The target is a glutaredoxin domain-containing protein from an unclassified Caudoviricetes virus.

Target sequence: MIEVYTSPSCPKCAAIKMYLDAQKVNYLEKSVTVEKFMGELVAQNILTVPVVKYGDKICTGFNKKFLDGVIQDVRCNKNN

Starting nanobody, numbered sequentially along the chain: EVQLVESGGGLVQAGGFLRLSCELRGSTFDDYIVAWFRQAPGKEREFVAGMRDITRYAEFVKGRFTISRDNAKSTVYLQMSSLKPEDTAIYFCARTSEGGSTVEEEDMAYWGRGTQVTVSS

This is the structural model for those sequences.
């Protein structure tokens, strides 16, 4: 499952969601207004959103190459 | 030329208060992580506080310090309270490069010269 960490006023977060929506892939939005999700980023010293996580893969910011790779993995239904 | 200029340090008695300021010249703090680090004599520089979308404090802060920013003034603050002799150090402000996402020292592209904070017992 693709996980996207976001905040309410975040243009890059909106861009990732729009891109994933256009690609018709499911994702779980994790708003940092929720303390648990904020704490997950802080544990890794990450202070920015967006963050995209898929399994052990993580990327900060909007990175189309990273997103495309993760989308391909989801579509191939690869279970690693 | 990007320049970070700290001010507000000084000598204060234990239990006292100080507010440090960090002015960025030649650029903006918008969309960057800003952080305070400190270095006591004979010790390695250590993280104190950082902020962008998320604000984080080092464990030793224990609610005594507050980081804030005023992007219109290109200024970052560190409000320090309940100061202890252990807080004596040179305090540095820092800002990441574009795309920097963590408060690791290695992610900081610009550093101020530092401002001395001395807390007497």

All structures and binding effects here are computed predictions, and none should be taken as an experimental result.

## Trial 1: Position 103

V103Y, in the binder's CDR3, is predicted to disfavor binding. In the parent, the best design so far, Val103 forms a backbone-to-backbone hydrogen bond with the target's Asn45 and packs against Asn45 and Leu47. The tyrosine variant has no reliable modelled pose, so its contacts are unknown. A large ring may not fit where a compact valine sits so close to the target's loop.

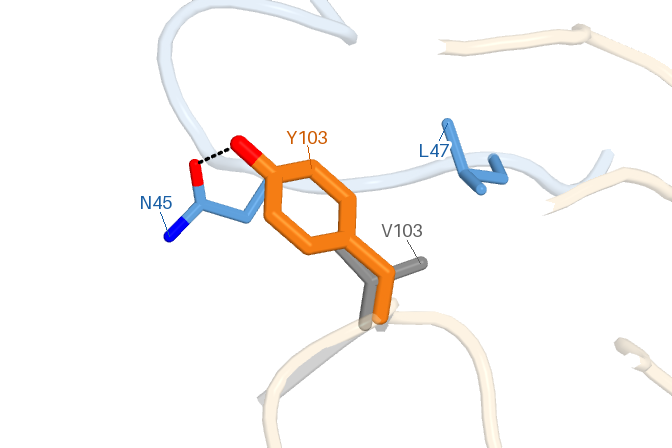
V103Y beside the target's Asn45 and Leu47, with the old side chain in gray, the new one in orange and target residues in blue. In every panel, a dashed line is a polar contact in that particular model; the text counts only contacts that most of the models share.

## Trial 2: Positions 99 and 104

If the binder takes G99S and E104T together, it is expected to bind less strongly. In the parent's CDR3, Gly99 only grazes the target's Thr60, while Glu104 hydrogen-bonds to the target's Asn45. The variant cannot be placed with confidence. Serine could restrict the loop, or threonine could be too short to reach Asn45, but the two effects cannot be separated.

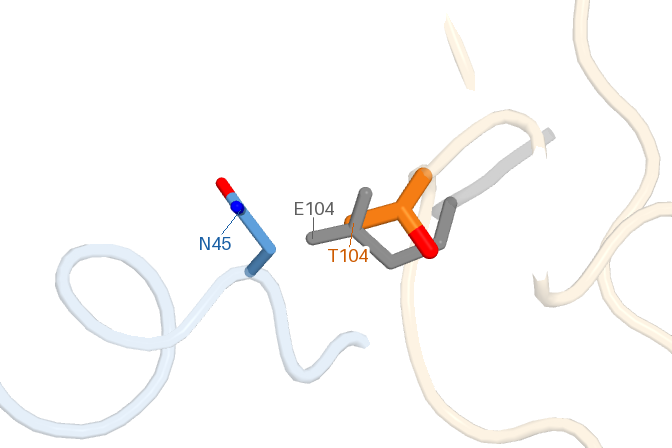
E104T next to the target's Asn45.

## Trial 3: Position 101

S101F comes out as affinity-reducing in the prediction. The binder's Ser101 pairs its backbone with that of the target's Leu47 and rests against Thr48 and Thr60. With phenylalanine, no dependable pose emerges. A small polar residue seems a more natural neighbor for these threonines than a bulky, nonpolar ring.

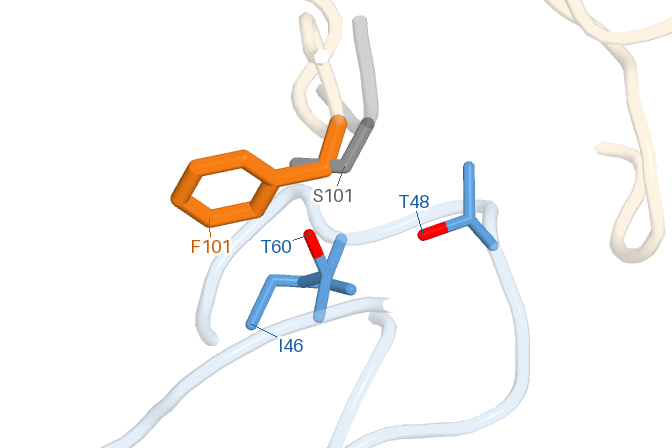
S101F with the target's Ile46, Thr48 and Thr60.

## Trial 4: Positions 56 and 102

With R56Y and T102S, predicted engagement of the target wanes. The parent's Arg56, in CDR2, lies against the target's Val42 and Leu47 and hydrogen-bonds to Asn45. Its Thr102, in CDR3, touches the target's Asn45 and Ile46. The variant's placement is uncertain. It gives up both a flexible, charged side chain and a methyl group, and either loss could matter.

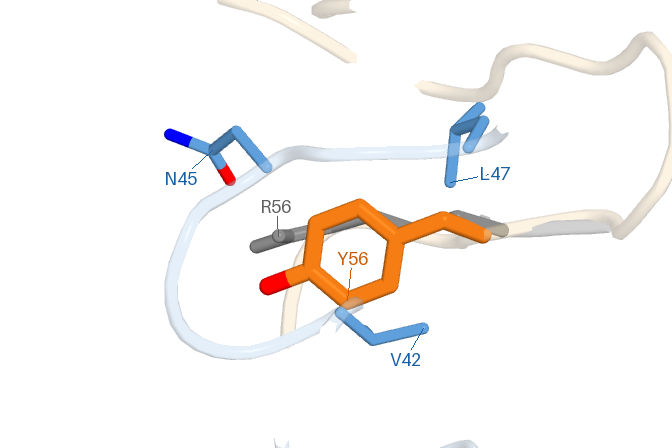
R56Y among the target's Val42, Asn45 and Leu47.

## Trial 5: Position 54

Taken alone, I54F may well bind less tightly than the parent, according to the prediction. Ile54, in the binder's CDR2, sits against a hydrophobic patch formed by the target's Met38, Leu41 and Leu47, and shares a backbone hydrogen bond with Leu47. Phenylalanine is also hydrophobic, yet it yields no trustworthy pose. Shape probably matters here as well as greasiness.

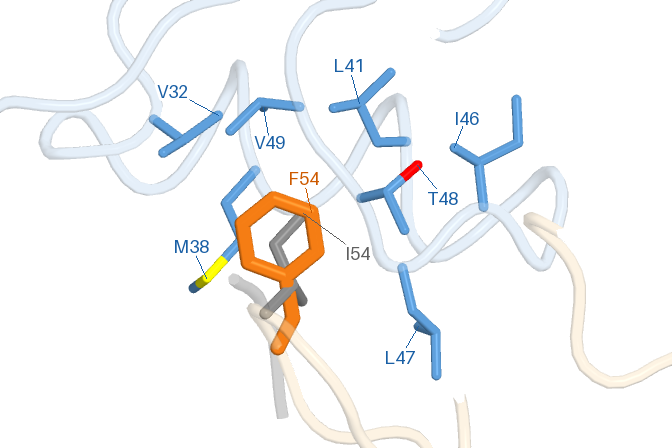
I54F with nearby target residues, including Met38, Leu41 and Leu47.

## Trial 6: Position 104

As I read the prediction, E104W is a gain for binding. The binder's Glu104 hydrogen-bonds to the target's Asn45, whereas Trp104 packs against that residue. A broad indole ring can cover an amide, and it avoids the cost of drawing a charged group partly out of water. That may be why the hydrogen bond proves dispensable. E104W is carried forward.

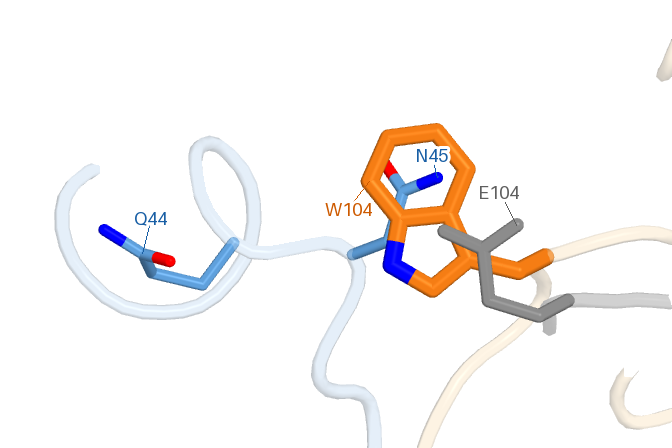
E104W beside the target's Gln44 and Asn45.

## Trial 7: Position 50

G50M, in the binder's CDR2, is predicted to disfavor binding strongly. Gly50 makes only glancing contact with the target's Leu47, so a hydrophobic side chain might seem a useful addition. However, the methionine variant has no convincing pose. The space above glycine may be needed for Leu47 or for the binder's own neighboring side chains.

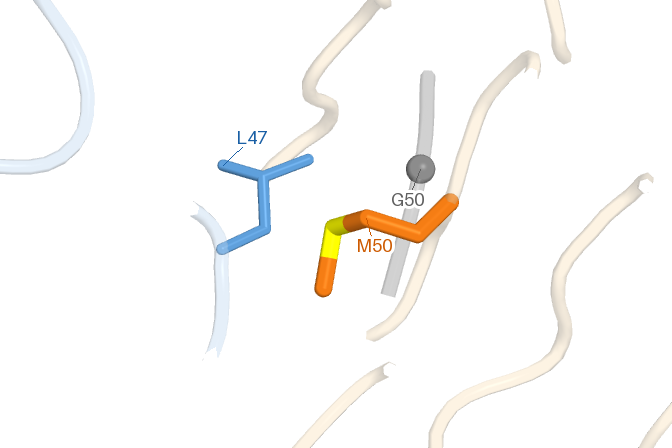
G50M near the target's Leu47.

## Trial 8: Position 56

If the binder is given R56K, it is expected to bind more strongly. Like arginine, Lys56 packs against the target's Val42 and Leu47 and hydrogen-bonds to Asn45. It also gains a hydrogen bond to the backbone of Val42. Lysine keeps the positive charge and flexible carbon chain, and its smaller tip may reach that backbone more easily. R56K joins the parent.

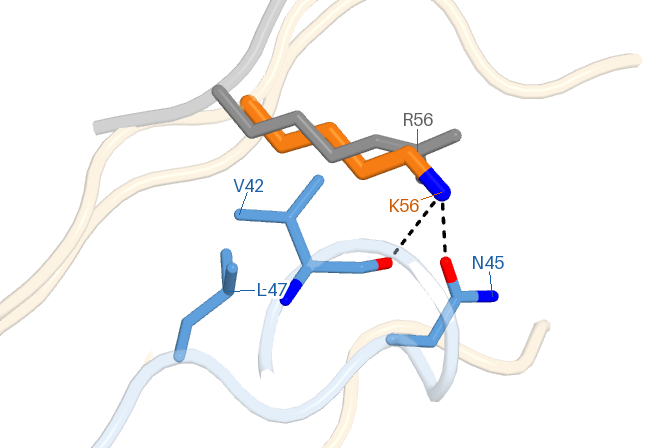
R56K with the target's Val42, Asn45 and Leu47.

## Trial 9: Position 54

The computed verdict on I54L is affinity-enhancing. The binder's Leu54 retains the backbone hydrogen bond to the target's Leu47 and the packing against Met38, Leu41 and Leu47, and now reaches Val32 and Val42 as well. Leucine has the same atoms as isoleucine but branches farther from the backbone, which appears to suit this patch without the stiff ring of phenylalanine. I54L is kept.

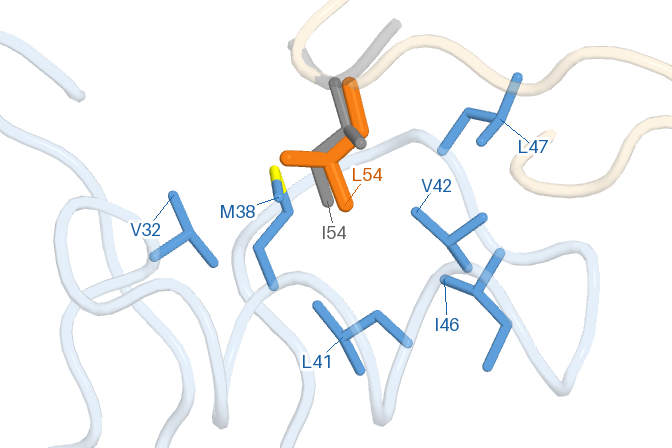
I54L among the target's Val32, Met38, Leu41, Val42 and Leu47.

## Trial 10: Positions 54 and 101

With L54F and S101G, modelled engagement of the target falls sharply. The binder's Phe54 keeps leucine's contacts and extends to the target's Thr48 and Val49, while the neighboring Asp53 loses its packing against Val49. In the parent, Ser101 packs against the target's Thr48 and Thr60 and by now also hydrogen-bonds to Thr60. Gly101 retains only the backbone bond to Leu47.

The ring may crowd Asp53, and glycine may loosen CDR3. Phenylalanine also fared poorly in trial 5, but this pair does not show how the blame divides.

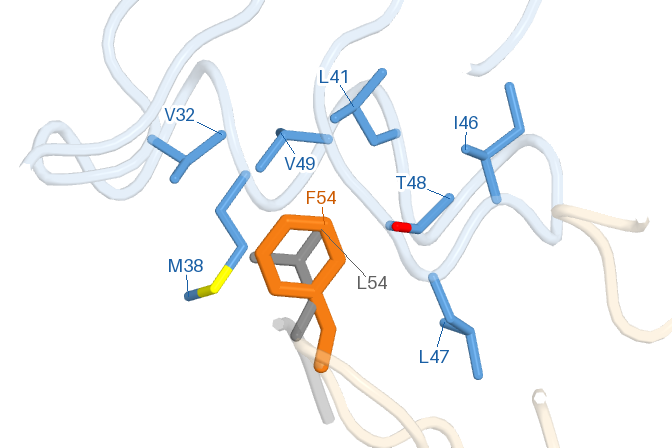
L54F with surrounding target residues, including Met38, Leu41, Leu47, Thr48 and Val49.

## Trial 11: Position 101

On its own, S101N may well give weaker predicted binding than the parent. The binder's Asn101 preserves serine's contacts with the target's Leu47, Thr48 and Thr60 and adds a hydrogen bond to Thr48. The contacts therefore do not explain the loss. One possibility is that the larger amide fits with some strain.

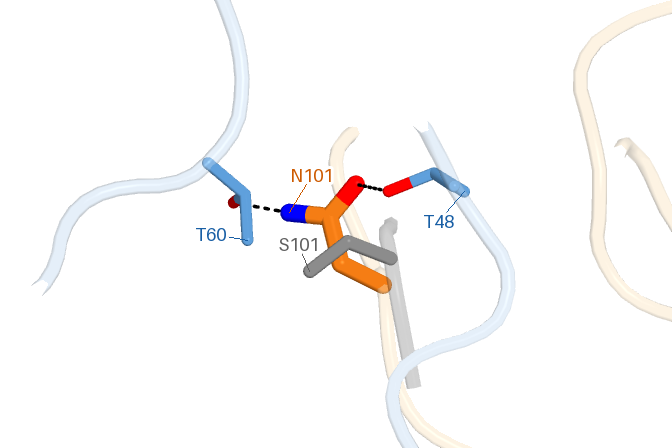
S101N beside the target's Thr48 and Thr60.

## Trial 12: Positions 33 and 52

I read I33V together with R52G as a predicted gain for binding. In the binder's CDR1, Ile33 contacts the target's Leu47 and Thr48, while Val33 contacts only Leu47. In CDR2, Arg52 lies against Thr48, while Gly52 merely brushes Leu47.

The new contacts appear elsewhere. The binder's Asp31 forms a salt bridge with the target's Lys12, and its Ser101 gains a hydrogen bond to Thr48. Removing bulk may let the surfaces settle together, and removing a positive charge may ease the approach to Lys12. Neither substitution can be credited alone, and both are carried forward.

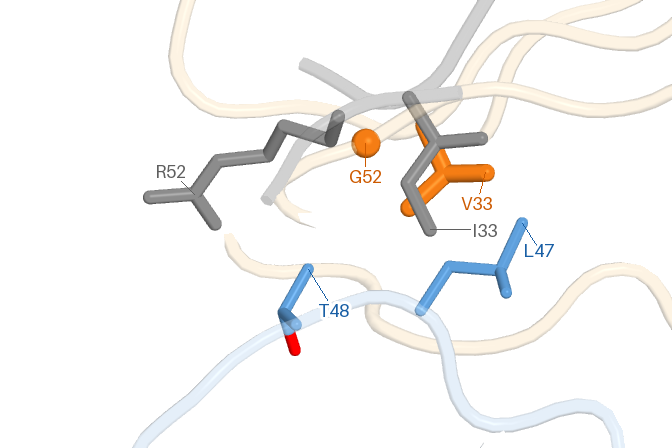
I33V and R52G near the target's Leu47 and Thr48.

## Trial 13: Position 56

K56Y is predicted to disfavor binding by a wide margin. The parent's Lys56 hydrogen-bonds to the target's Asn45 and to the Val42 backbone while lying against Val42 and Leu47. The tyrosine variant cannot be positioned reliably, as in trial 4, but this time it is the only change. A rigid, neutral ring probably cannot follow the path of a flexible side chain with a charged tip.

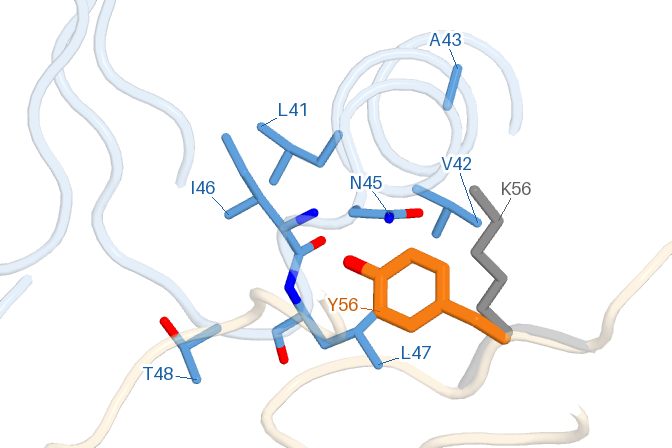
K56Y laid onto the earlier design's pose, with target residues including Val42, Asn45 and Leu47.

## Trial 14: Positions 101 and 104

If the binder receives S101D and W104Q, it is expected to bind much less strongly. Asp101 keeps serine's contacts with the target's Leu47, Thr48 and Thr60, hydrogen bonds included. Gln104 hardly reaches the target's Asn45, against which tryptophan packs. Elsewhere, the binder's Thr102 picks up contact with Asn45, but its Asp31 loses the salt bridge to the target's Lys12.

The lost packing, the lost salt bridge and a partly buried charge at 101 could all contribute. The pair leaves each substitution's share unresolved.

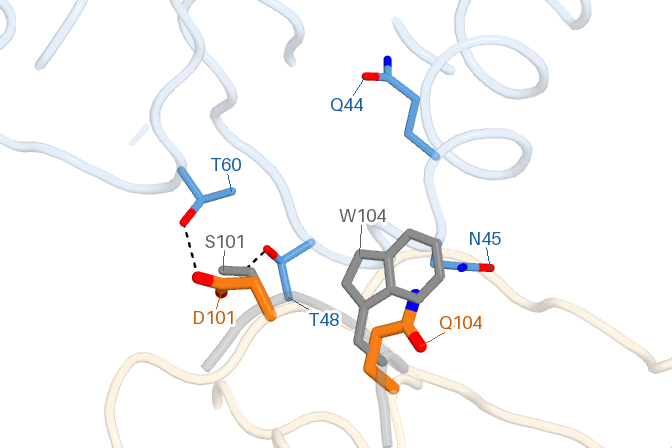
S101D and W104Q with the target's Gln44, Asn45, Thr48 and Thr60.

## Trial 15: Position 101

S101Y is classed as affinity-reducing in the prediction. The binder's Tyr101 holds the backbone bond to the target's Leu47 and packs against Ile46, Thr48 and Thr60, while Thr102 gains contact with the target's Asn45. However, serine's hydrogen bonds to both target threonines disappear. The added packing apparently does not compensate, and again a larger residue fares worse than serine.

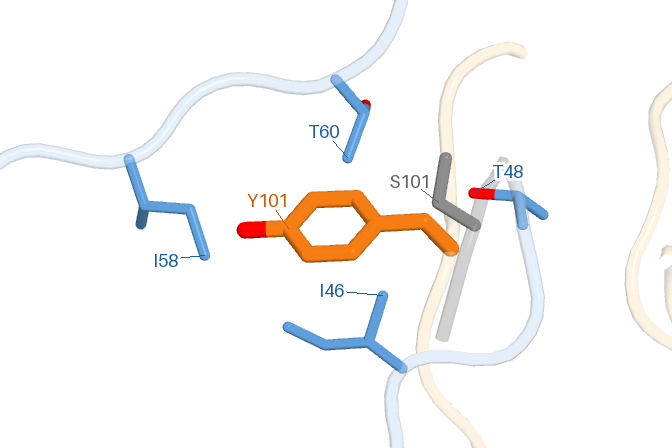
S101Y among the target's Ile46, Thr48, Ile58 and Thr60.

## Trial 16: Position 33

With V33A, predicted engagement of the target weakens. The binder's Val33 rests against the target's Leu47, whereas Ala33 makes no consistent contact. The binder's Thr102 gains packing against the target's Asn45 and Ile46, apparently without offsetting the loss. Alanine is probably too short to support Leu47, so the parent keeps its valine.

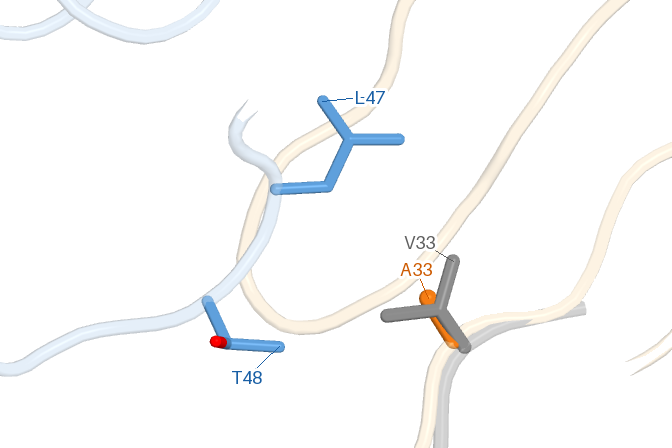
V33A beside the target's Leu47 and Thr48.

## The resulting design

The best design is the one from trial 12, carrying I33V, R52G, I54L, R56K and E104W. It is predicted to bind far better than the starting nanobody, and its interface is modelled with confidence.

Its sequence is: EVQLVESGGGLVQAGGFLRLSCELRGSTFDDYVVAWFRQAPGKEREFVAGMGDLTKYAEFVKGRFTISRDNAKSTVYLQMSSLKPEDTAIYFCARTSEGGSTVWEEDMAYWGRGTQVTVSS

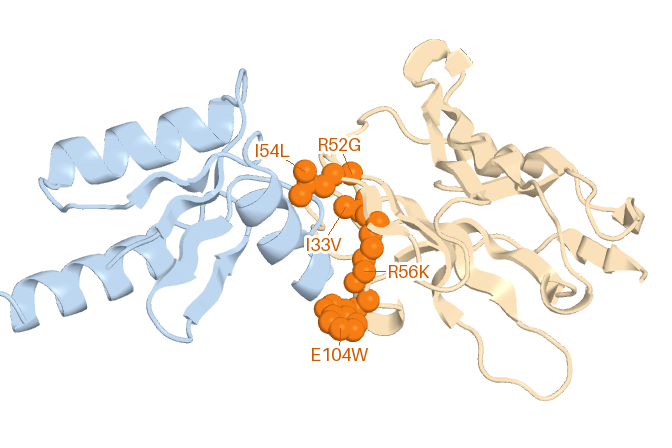
The whole final complex, with the target in pale blue, the binder in pale orange and the side chains that differ from the start as orange spheres.

## What this target wants

The predictions favor a binder that holds the target's loop from Asn45 to Val49 through its backbone. The binder's Asp53, Leu54 and Ser101 all make backbone hydrogen bonds with the target's Leu47, and Val103 does so with Asn45. Asp53 also contacts the target's Thr48 and Val49, though it is never varied.

Around this loop, the favored binder side chains are leucine at 54 for the target's hydrophobic patch, lysine at 56 for Val42 and Asn45, and tryptophan at 104 to pack on Asn45. Small, polar serine at 101 suits the target's Thr48 and Thr60, and compact valines at 33 and 103 support Leu47. Val33 combined with Gly52 is favored and comes with a salt bridge from the binder's Asp31 to the target's Lys12.

The predictions argue against the aromatic rings tried at binder positions 54, 56, 101 and 103, methionine in place of Gly50, asparagine at 101 and trimming position 33 to alanine. Added bulk pays off only at 104, while elsewhere the predictions favor small or flexible side chains that fit closely around the target's loop.